# Reading a Binder Interface: Variants Against a Resolvase-like Protein

The target is a resolvase-like protein from Kribbella, and the sequence below may be a single domain of it. The binder is a 67-residue minibinder. Every structure and every binding outcome in these notes comes from a computer prediction, and none has been measured.

Target sequence: MSTGRTSDIEEHGRSAIGDRPPVALGYVRRYPWMKEIEFEILQRRLADVASQHGRTLGTVHIEKQRTEPRAFAALLTELKDLPSPAVIVPSKTHLGRWDLPDSKYAELRQATGAEVIVADGFP

Starting binder sequence: QLEFFENFDDEDADELFDYADYFPGILRRIFRDLGMSDEEADRASRRLKRTRDRRFLRYLIRKYRKQ

A model of the two together, with the target as the first chain:
């Protein structure tokens, strides 16, 4: 058991892109009223949704405040580095009102072209 | 924690309703933490999950946050 923490780094940098699912990033708002276990469950659901869309969940960017959203800025930067960018959010409201031109949704689409995946309130 | 509820607006309400879909007991817990009785918290949470009434949610949060 003591050696089980070592990750297999074989194929790192040698794998053909088509052999592994493309990465999807997460973007999640963390509220003070959420328990740690609830947040952990939410992240696991995002990983499941990524898998359902043929992707592997990568970095989950966690936003703790709506004003001056530093995690959103970091998300955009990382998405620009991905060849097939995608982001998973727990609900549409994480990206604001999608019909508004100054929403996070609009900004994300214009800056990165990323596919936006909404993890429906799936029980 | 209570500071977060001082400026609770419609967008916050929508996000809370969305999270209540993920975690069925979250509204009831919030109301209990704000000081509602078990019975009142249960009734309010069930009504809000059905209606998603932003005004009622904001009213309850504001009322009990001050009390």
């Amino acid at each position: 058991m003591s050696t089980g923490r070592t990750s297999d780094i074989e194929e790192h940098g040698r794998s053909a892109i088509g052999d592994r699912p493309p990465v999807a990033l997460g973007y999640v708002r963390r509220y003070p009223w959420m328990k740690e276990i609830e947040f952990e469950i939410l992240q696991r659901r995002l990983a499941d949704v990524a898998s359902q869309h043929g992707r592997t969940l990568g970095t989950v960017h966690i936003e703790k405040q709506r004003t001056e959203p530093r995690a959103f800025a970091a998300l955009l930067t990382e998405l620009k580095d991905l060849p097939s960018p995608a982001v998973i959010v727990p609900s549409k409201t994480h990206l604001g009102r999608w019909d508004l031109p100054d929403s996070k949704y609009a900004e994300l689409r214009q800056a990165t072209g990323a596919e936006v995946i909404v993890a429906d309130g799936f029980p | 924690q209570l500071e977060f509820f001082e400026n609770f607006d419609d967008e916050d309400a929508d996000e809370l309703f969305d999270y209540a879909d993920y975690f069925p007991g979250i509204l009831r817990r919030i109301f209990r933490d704000l000081g509602m009785s078990d019975e009142e918290a249960d009734r309010a949470s069930r009504r809000l999950k059905r209606t998603r009434d932003r005004r009622f949610l904001r009213y309850l949060i504001r009322k009990y946050r001050k009390q």

The starting design meets the target mostly through its N-terminal loop and first helix, with help from the second helix. The target's W33, an exposed loop tryptophan, is the busiest meeting point: binder residues F4, F5, L16, Y19, I26 and I30 all touch it. Around this apolar center lies a polar rim. Binder D9 and D12 form salt bridges with target R66, and E15 pairs with target R29 and also hydrogen-bonds to Y31. Further along helix 1, D18 hydrogen-bonds to target S91 and T93, Y19 reaches the backbone of R29 as well as H94, and Y22 sits among L42, R45, P90, D120 and G121. From helix 2, binder R29 forms a salt bridge with target E38, although it also lies near the like-charged K35.

Each variant below is compared with the reference, meaning the best design so far. The starting design is the first reference.

## 1. Y22→D

Position 22 is near the end of helix 1. Binding to the target after Y22→D is predicted to be reduced, tentatively. The reference stays as it is.

In the reference, Y22 lies against L42, R45, P90, D120 and G121 and hydrogen-bonds to the backbone of P90 and D120. D22 touches only S91, where it forms a hydrogen bond, while D18 loses its own bond to that serine. F4 also leaves Y31, and F5 leaves W33. Aspartate is much smaller than tyrosine and cannot cover the same surface, but the whole pose shifts, so the contacts don't isolate a cause.

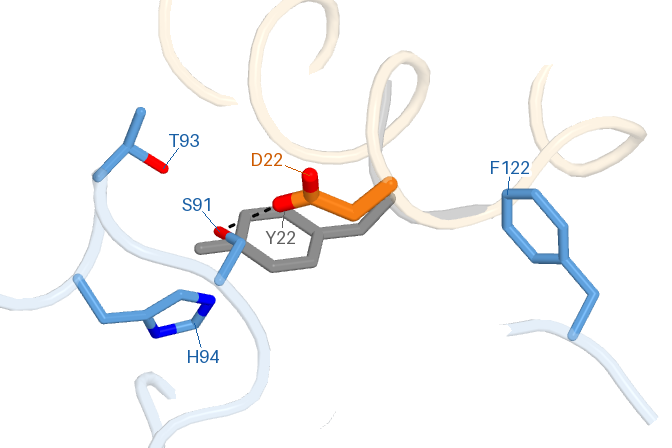
Close-up of Y22→D near target residues S91, T93, H94 and F122, with the old side chain gray, the new one orange, the target's residues blue, and the old binder laid onto the new pose. Only one of the repeated predictions is pictured each time, with dashes for its possible hydrogen bonds; the description keeps to bonds found in a majority of the models.

## 2. D12→E/I26→M

One mutation is in helix 1, the other in helix 2. The D12→E/I26→M variant is predicted to engage the target more strongly than the reference does. It becomes the new reference, carrying both mutations.

D12 has a salt bridge with R66. E12 keeps it, adds one with R29, and lies against Y31 and R66. M26 stays on W33, just as I26 did. There are losses too: D9 releases R66, and Y22 gives up P90. Glutamate's longer side chain plausibly helps it serve both arginines, but this pair of mutations cannot show which one matters.

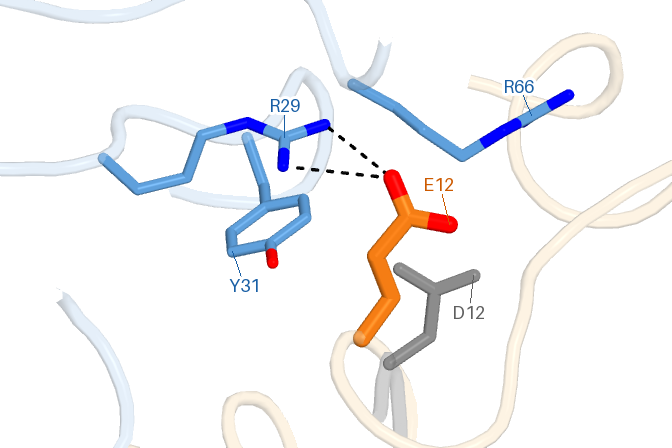
Close-up of D12→E near target residues R29, Y31 and R66.

## 3. N7→W/E12→T/D18→L/Y22→M

These four mutations run from the N-terminal loop to the end of helix 1. Here is what they do to this binder, according to the prediction: together they lower affinity. The reference is unchanged.

W7 spreads over Y31, K64, Q65 and R66, where N7 had only a backbone hydrogen bond to R66. T12 keeps Y31 but has no charge to offer R29 or R66. L18 swaps the hydrogen bonds to S91 and T93 for contact with P90 and D120, and M22 rests on L42 and R45. Elsewhere, E15 gains a salt bridge with R29, while Y19 loses its hydrogen bonds to H94 and the R29 backbone. Lost polar pairing may outweigh the new apolar contact, but no single mutation can be blamed.

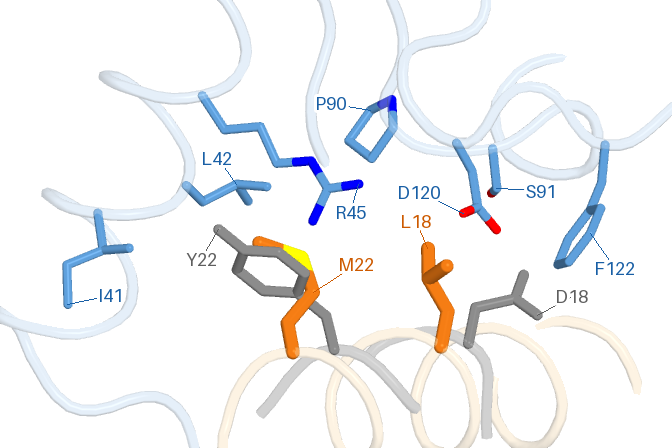
Close-up of Y22→M and D18→L near target residues I41, L42, R45, P90, S91, D120 and F122.

## 4. E12→D

This mutation shortens the acidic side chain at position 12 and leaves M26 in place. For E12→D, binding to the target is predicted to be lower. The reference keeps E12.

E12 bridges both R29 and R66 and touches Y31. D12 holds only R66. D9 regains a salt bridge with R66, but N7 loses its backbone hydrogen bond there. The charge is the same, so the likely reason is reach: aspartate is one carbon shorter. Because this variant changes nothing else, it isolates a predicted benefit of glutamate over aspartate in this reference.

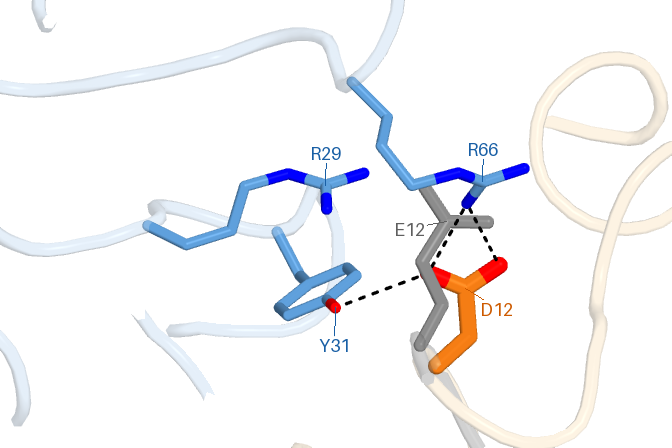
Close-up of E12→D near target residues R29, Y31 and R66.

## 5. E15→L

Position 15 is in the middle of helix 1, facing the target. Binding to the target after E15→L is predicted to be improved, tentatively. L15 is carried forward in the new reference.

E15 hydrogen-bonds to Y31 and lies against it. L15 gives up that bond and instead touches R29, Y31, T93 and H94. The neighbors rearrange: E11 now forms the salt bridge with R29 and touches G96, while E12 keeps only R66. The likely gain is that an apolar side chain fills this spot while a nearby acid still answers the arginine's charge.

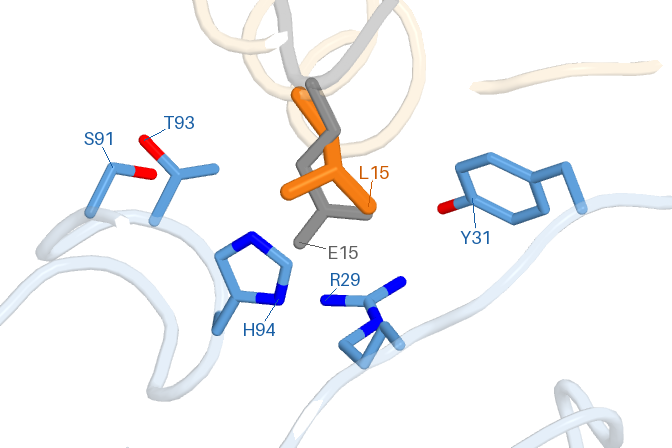
Close-up of E15→L near target residues R29, Y31, S91, T93 and H94.

## 6. L15→F

The same position now receives a larger, aromatic side chain. The L15→F variant is predicted to engage the target less strongly than the reference does. L15 stays.

F15 keeps all of leucine's contacts and adds W33, so its own list looks better. The losses are next door: D18 gives up its hydrogen bond to S91, and Y19 gives up the R29 backbone and its contact with H94, turning toward E38. The bulkier ring may be crowding its neighbors.

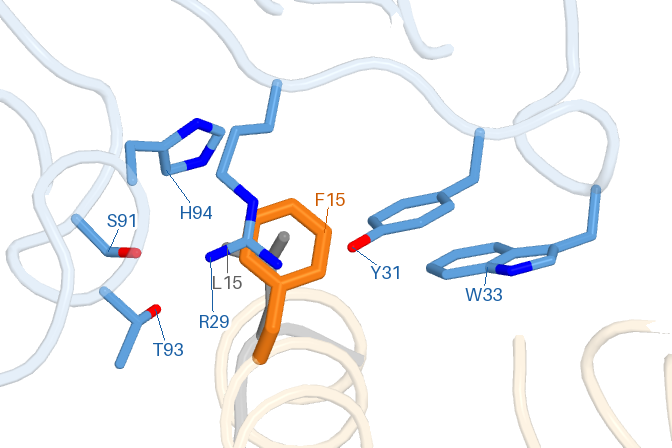
Close-up of L15→F near target residues R29, Y31, W33, S91, T93 and H94.

## 7. N7→G/Y22→S

Both mutations trim a side chain, one in the N-terminal loop and one at the end of helix 1. Here is the prediction for the pair: it keeps affinity about unchanged. The reference is retained.

N7 has only a marginal contact with R66, and G7 has none that lasts, though the backbone of E6 now hydrogen-bonds to R66. Y22 lies on L42 and R45, and S22 hardly reaches R45. Losing this much tyrosine contact at no clear predicted cost suggests that position 22 adds little in this reference, unless the two mutations offset each other.

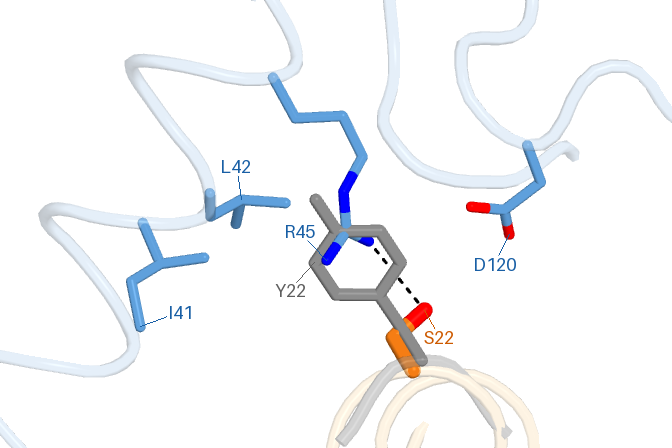
Close-up of Y22→S near target residues I41, L42, R45 and D120.

## 8. L15→A/D18→I/R29→Y/I30→K

Two mutations fall in helix 1 and two in helix 2. For this combination, binding to the target is predicted to be far lower. The reference is unchanged.

A15 retains Y31 and gains W33 but loses R29, T93 and H94. I18 still touches S91 but can no longer hydrogen-bond to S91 or T93. Binder Y29 loses the salt bridge with E38 and the bond to the W33 backbone; K30 picks up both while staying on W33. The helix 2 roles are thus partly re-created, which makes the smaller, less polar helix 1 side chains plausible culprits. The pose shifts, however, and the four effects cannot be separated.

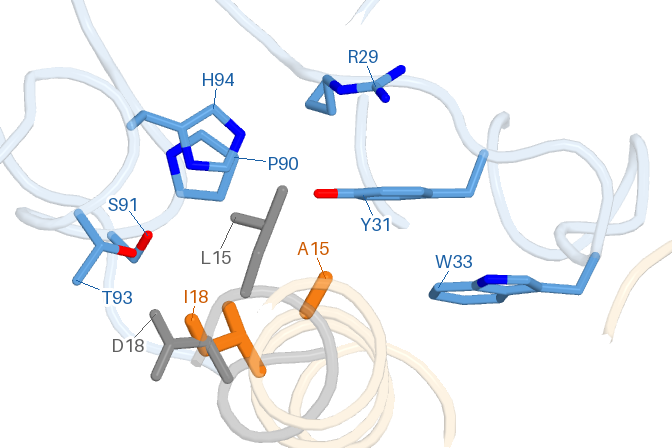
Close-up of L15→A and D18→I near target residues R29, Y31, W33, P90, S91, T93 and H94.

## 9. E11→A

This mutation removes an acid from helix 1. Binding to the target after E11→A is predicted to be reduced, tentatively. E11 stays in the reference.

E11 forms a salt bridge with R29 and touches G96, whereas A11 has no steady contact with the target. E12 takes over the bridge to R29, but that does not restore the predicted binding. The simplest inference is that R29 is better served with E11 present.

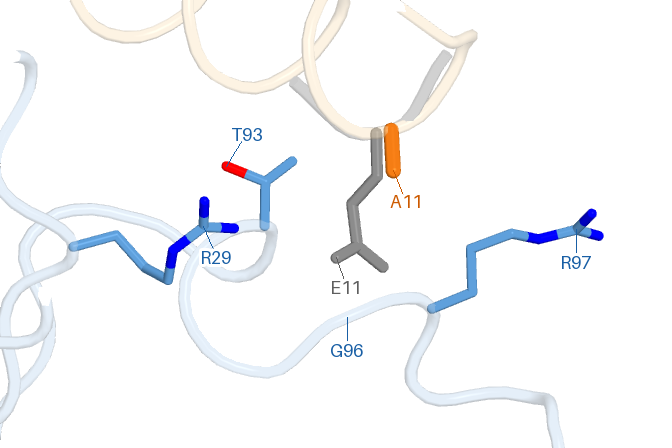
Close-up of E11→A near target residues R29, T93, G96 and R97.

## 10. Y22→L/M26→F

One mutation makes position 22 apolar, and the other puts an aromatic ring in helix 2. The Y22→L/M26→F variant is predicted to engage the target about as strongly as the reference does. The reference is kept.

L22 makes only slight contact with R45 and G121, in place of tyrosine's contact with L42 and R45. F26 remains on W33, as M26 was. L15 also gains W33 and E12 gains Y31, while Y19 loses the R29 backbone and H94. Gains and losses may balance, though the contacts do not prove it.

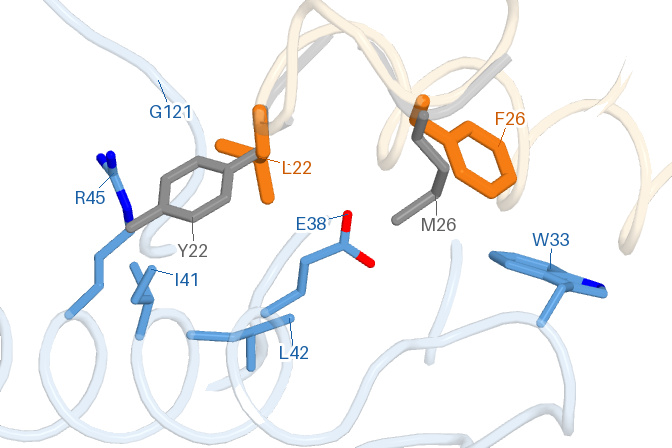
Close-up of Y22→L and M26→F near target residues W33, E38, I41, L42, R45 and G121.

## 11. F5→Y/L16→F

Both positions, one in the loop and one in helix 1, touch W33. Here is the predicted effect of the two mutations: they lower affinity. F5 and L16 remain in the reference.

Y5 and F16 both still lie against W33, and the only other listed change is that F23 loses M34. The contacts hardly explain the drop. Added bulk beside W33 is one possibility, but the pair does not show which mutation is responsible.

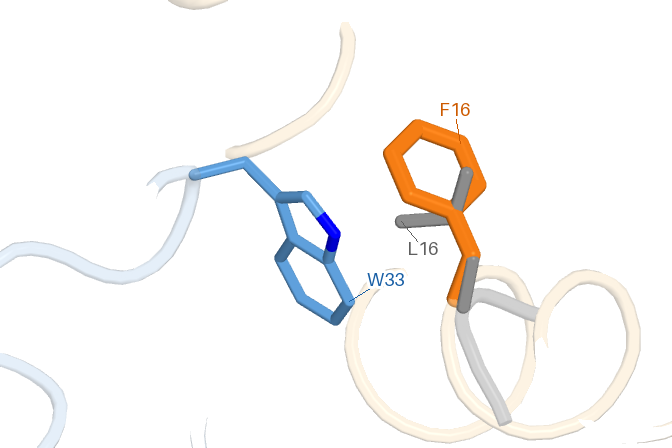
Close-up of L16→F near target residue W33.

## 12. L16→V/Y22→E

Position 16 becomes slightly smaller, and position 22 becomes acidic. For L16→V/Y22→E, binding to the target is predicted to hold steady. The reference does not change.

V16 keeps its place on W33. E22 loses L42 but forms a salt bridge with R45, so a favorable charge pair may make up for the lost aromatic contact. It is a third sign that position 22 tolerates change here, again seen only alongside a second mutation.

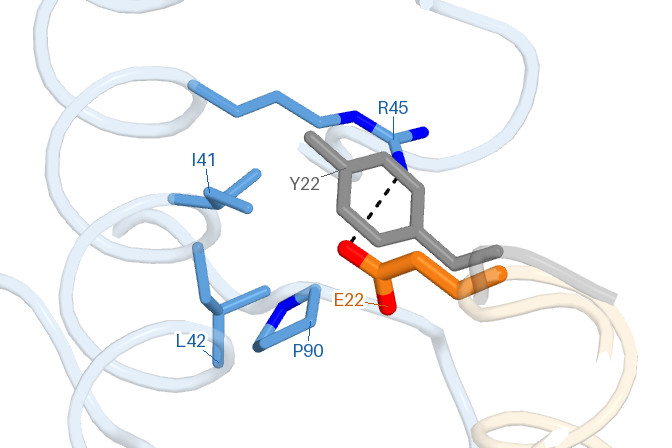
Close-up of Y22→E near target residues I41, L42, R45 and P90.

## 13. E12→K/D14→E/K49→R/R54→P

Two mutations are in helix 1, and two lie in helices 3 and 4, away from the interface. Binding to the target after these four is predicted to be improved, tentatively. All four enter the new reference.

K12 loses E12's salt bridge with R66 and has no steady contact, as expected for one positive charge facing another. E14 now reaches T93, which D14 hardly touched. Y22 trades R45 for G121, including a hydrogen bond to its backbone. R49 and P54 touch nothing on the target, nor did the residues they replace. The new contacts at E14 and Y22 may help, but the gain cannot be assigned to any one mutation.

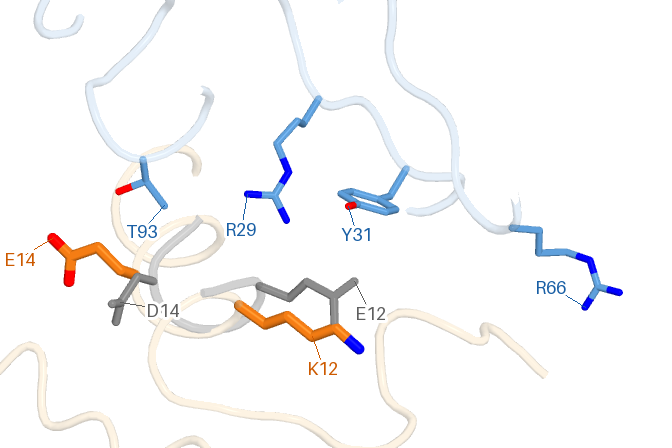
Close-up of E12→K and D14→E near target residues R29, Y31, R66 and T93.

## 14. E3→N/D18→H

One mutation is in the N-terminal loop, the other in helix 1. The E3→N/D18→H variant is predicted to engage the target far less strongly than the reference does. E3 and D18 stay.

N3 loses E3's contact with Q65. H18 gains P90 and a hydrogen bond to H94, but loses the bonds to S91 and T93. Y22 also lets go of G121 and F122. Losing aspartate's paired hydrogen bonds may be costly, though E3→N could contribute.

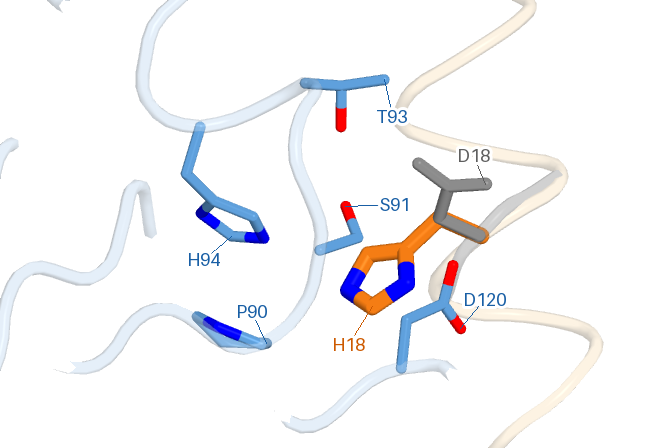
Close-up of D18→H near target residues P90, S91, T93, H94 and D120.

## 15. E11→A/E14→N/Y19→E/Y22→D

All four mutations are in helix 1. Here is what the prediction says they do to this binder: together they lower affinity by a large margin. The reference stands.

A11 and N14 make no steady contact, so the bridge to R29 and the touch on T93 both go. Y19 had covered W33, M34, L42 and H94; E19 instead pairs with R29 and lies near Y31, W33 and R66. D22 pairs with R66. The new salt bridges do not rescue the predicted binding, perhaps because so much aromatic surface is gone. The binder also sits in a different pose, so no single mutation can be singled out.

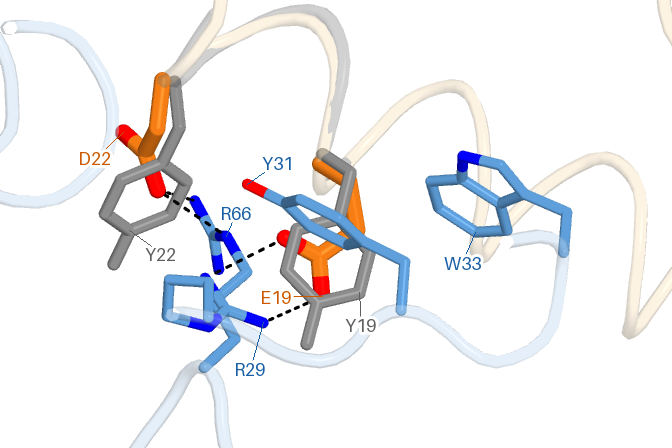
Close-up of Y19→E and Y22→D near target residues R29, Y31, W33 and R66, with the old binder laid onto the new pose.

## 16. L15→R

The leucine in the middle of helix 1 becomes a long, positively charged side chain. For L15→R, binding to the target is predicted to be lower. L15 stays.

R15 touches R29 and Y31 and hydrogen-bonds to Y31, but loses T93 and H94. E11 loses its salt bridge with R29, and E14 leaves T93. Placing a positive charge beside the target's own arginine is the likely problem.

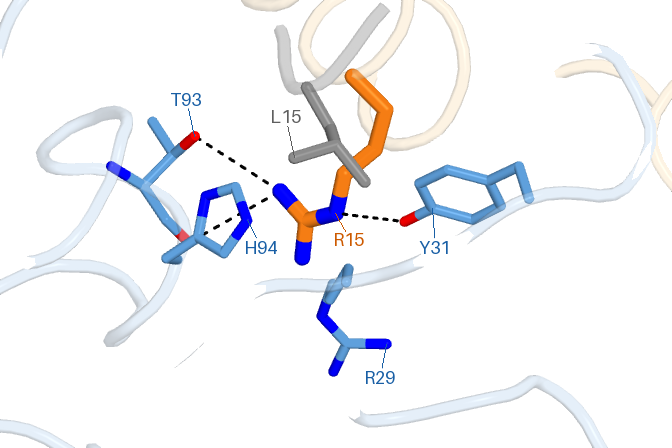
Close-up of L15→R near target residues R29, Y31, T93 and H94.

## The best design

The best design is the reference set by D12→E/I26→M, then E15→L, then E12→K/D14→E/K49→R/R54→P. Against the starting design it therefore carries D12→K, D14→E, E15→L, I26→M, K49→R and R54→P, and its predicted binding is far stronger.

Final binder sequence: QLEFFENFDDEKAELLFDYADYFPGMLRRIFRDLGMSDEEADRASRRLRRTRDPRFLRYLIRKYRKQ

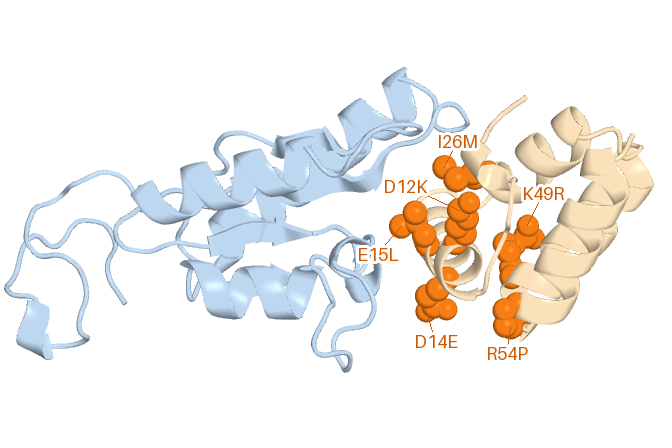
The whole final complex, with the target pale blue, the binder pale orange, and the side chains that differ from the start shown as orange spheres.

## What this target wants from a binder

The predictions favor an apolar cluster around the target's W33. F4, F5, L16, Y19, M26 and I30 supply it in the final design. Valine at 16 and phenylalanine at 26 appear tolerated, each tested with a second mutation, while extra bulk at 5 and 16 together is disfavored.

Position 15 gives the clearest lesson. Leucine is favored over glutamate, phenylalanine and arginine, each compared directly. Alanine appears only in a poor combination. The spot seems to want a mid-sized apolar side chain and no positive charge.

The target's R29 wants an acid nearby, and E11 fills that role; replacing it alone with alanine is predicted to weaken binding. At position 12, glutamate beats aspartate when E15 is present, yet lysine is accepted later within a winning combination, so an acid there is not a fixed requirement.

Keeping D18 looks wise, since its hydrogen bonds to S91 and T93 vanish in all three combinations that replace it, and all three are predicted to be worse. Y19 likewise looks worth keeping, though its only replacement came with three others. In helix 2, R29 and I30 were changed only together, in a poor variant, so their roles remain likely rather than shown.

Position 22 is more forgiving. Serine, leucine and glutamate are tolerated in pairs, but aspartate is disfavored alone in the starting design and again in a poor combination. Above all, the predictions advise against judging a mutation by its own contacts alone: L15→F gains a contact and still loses ground.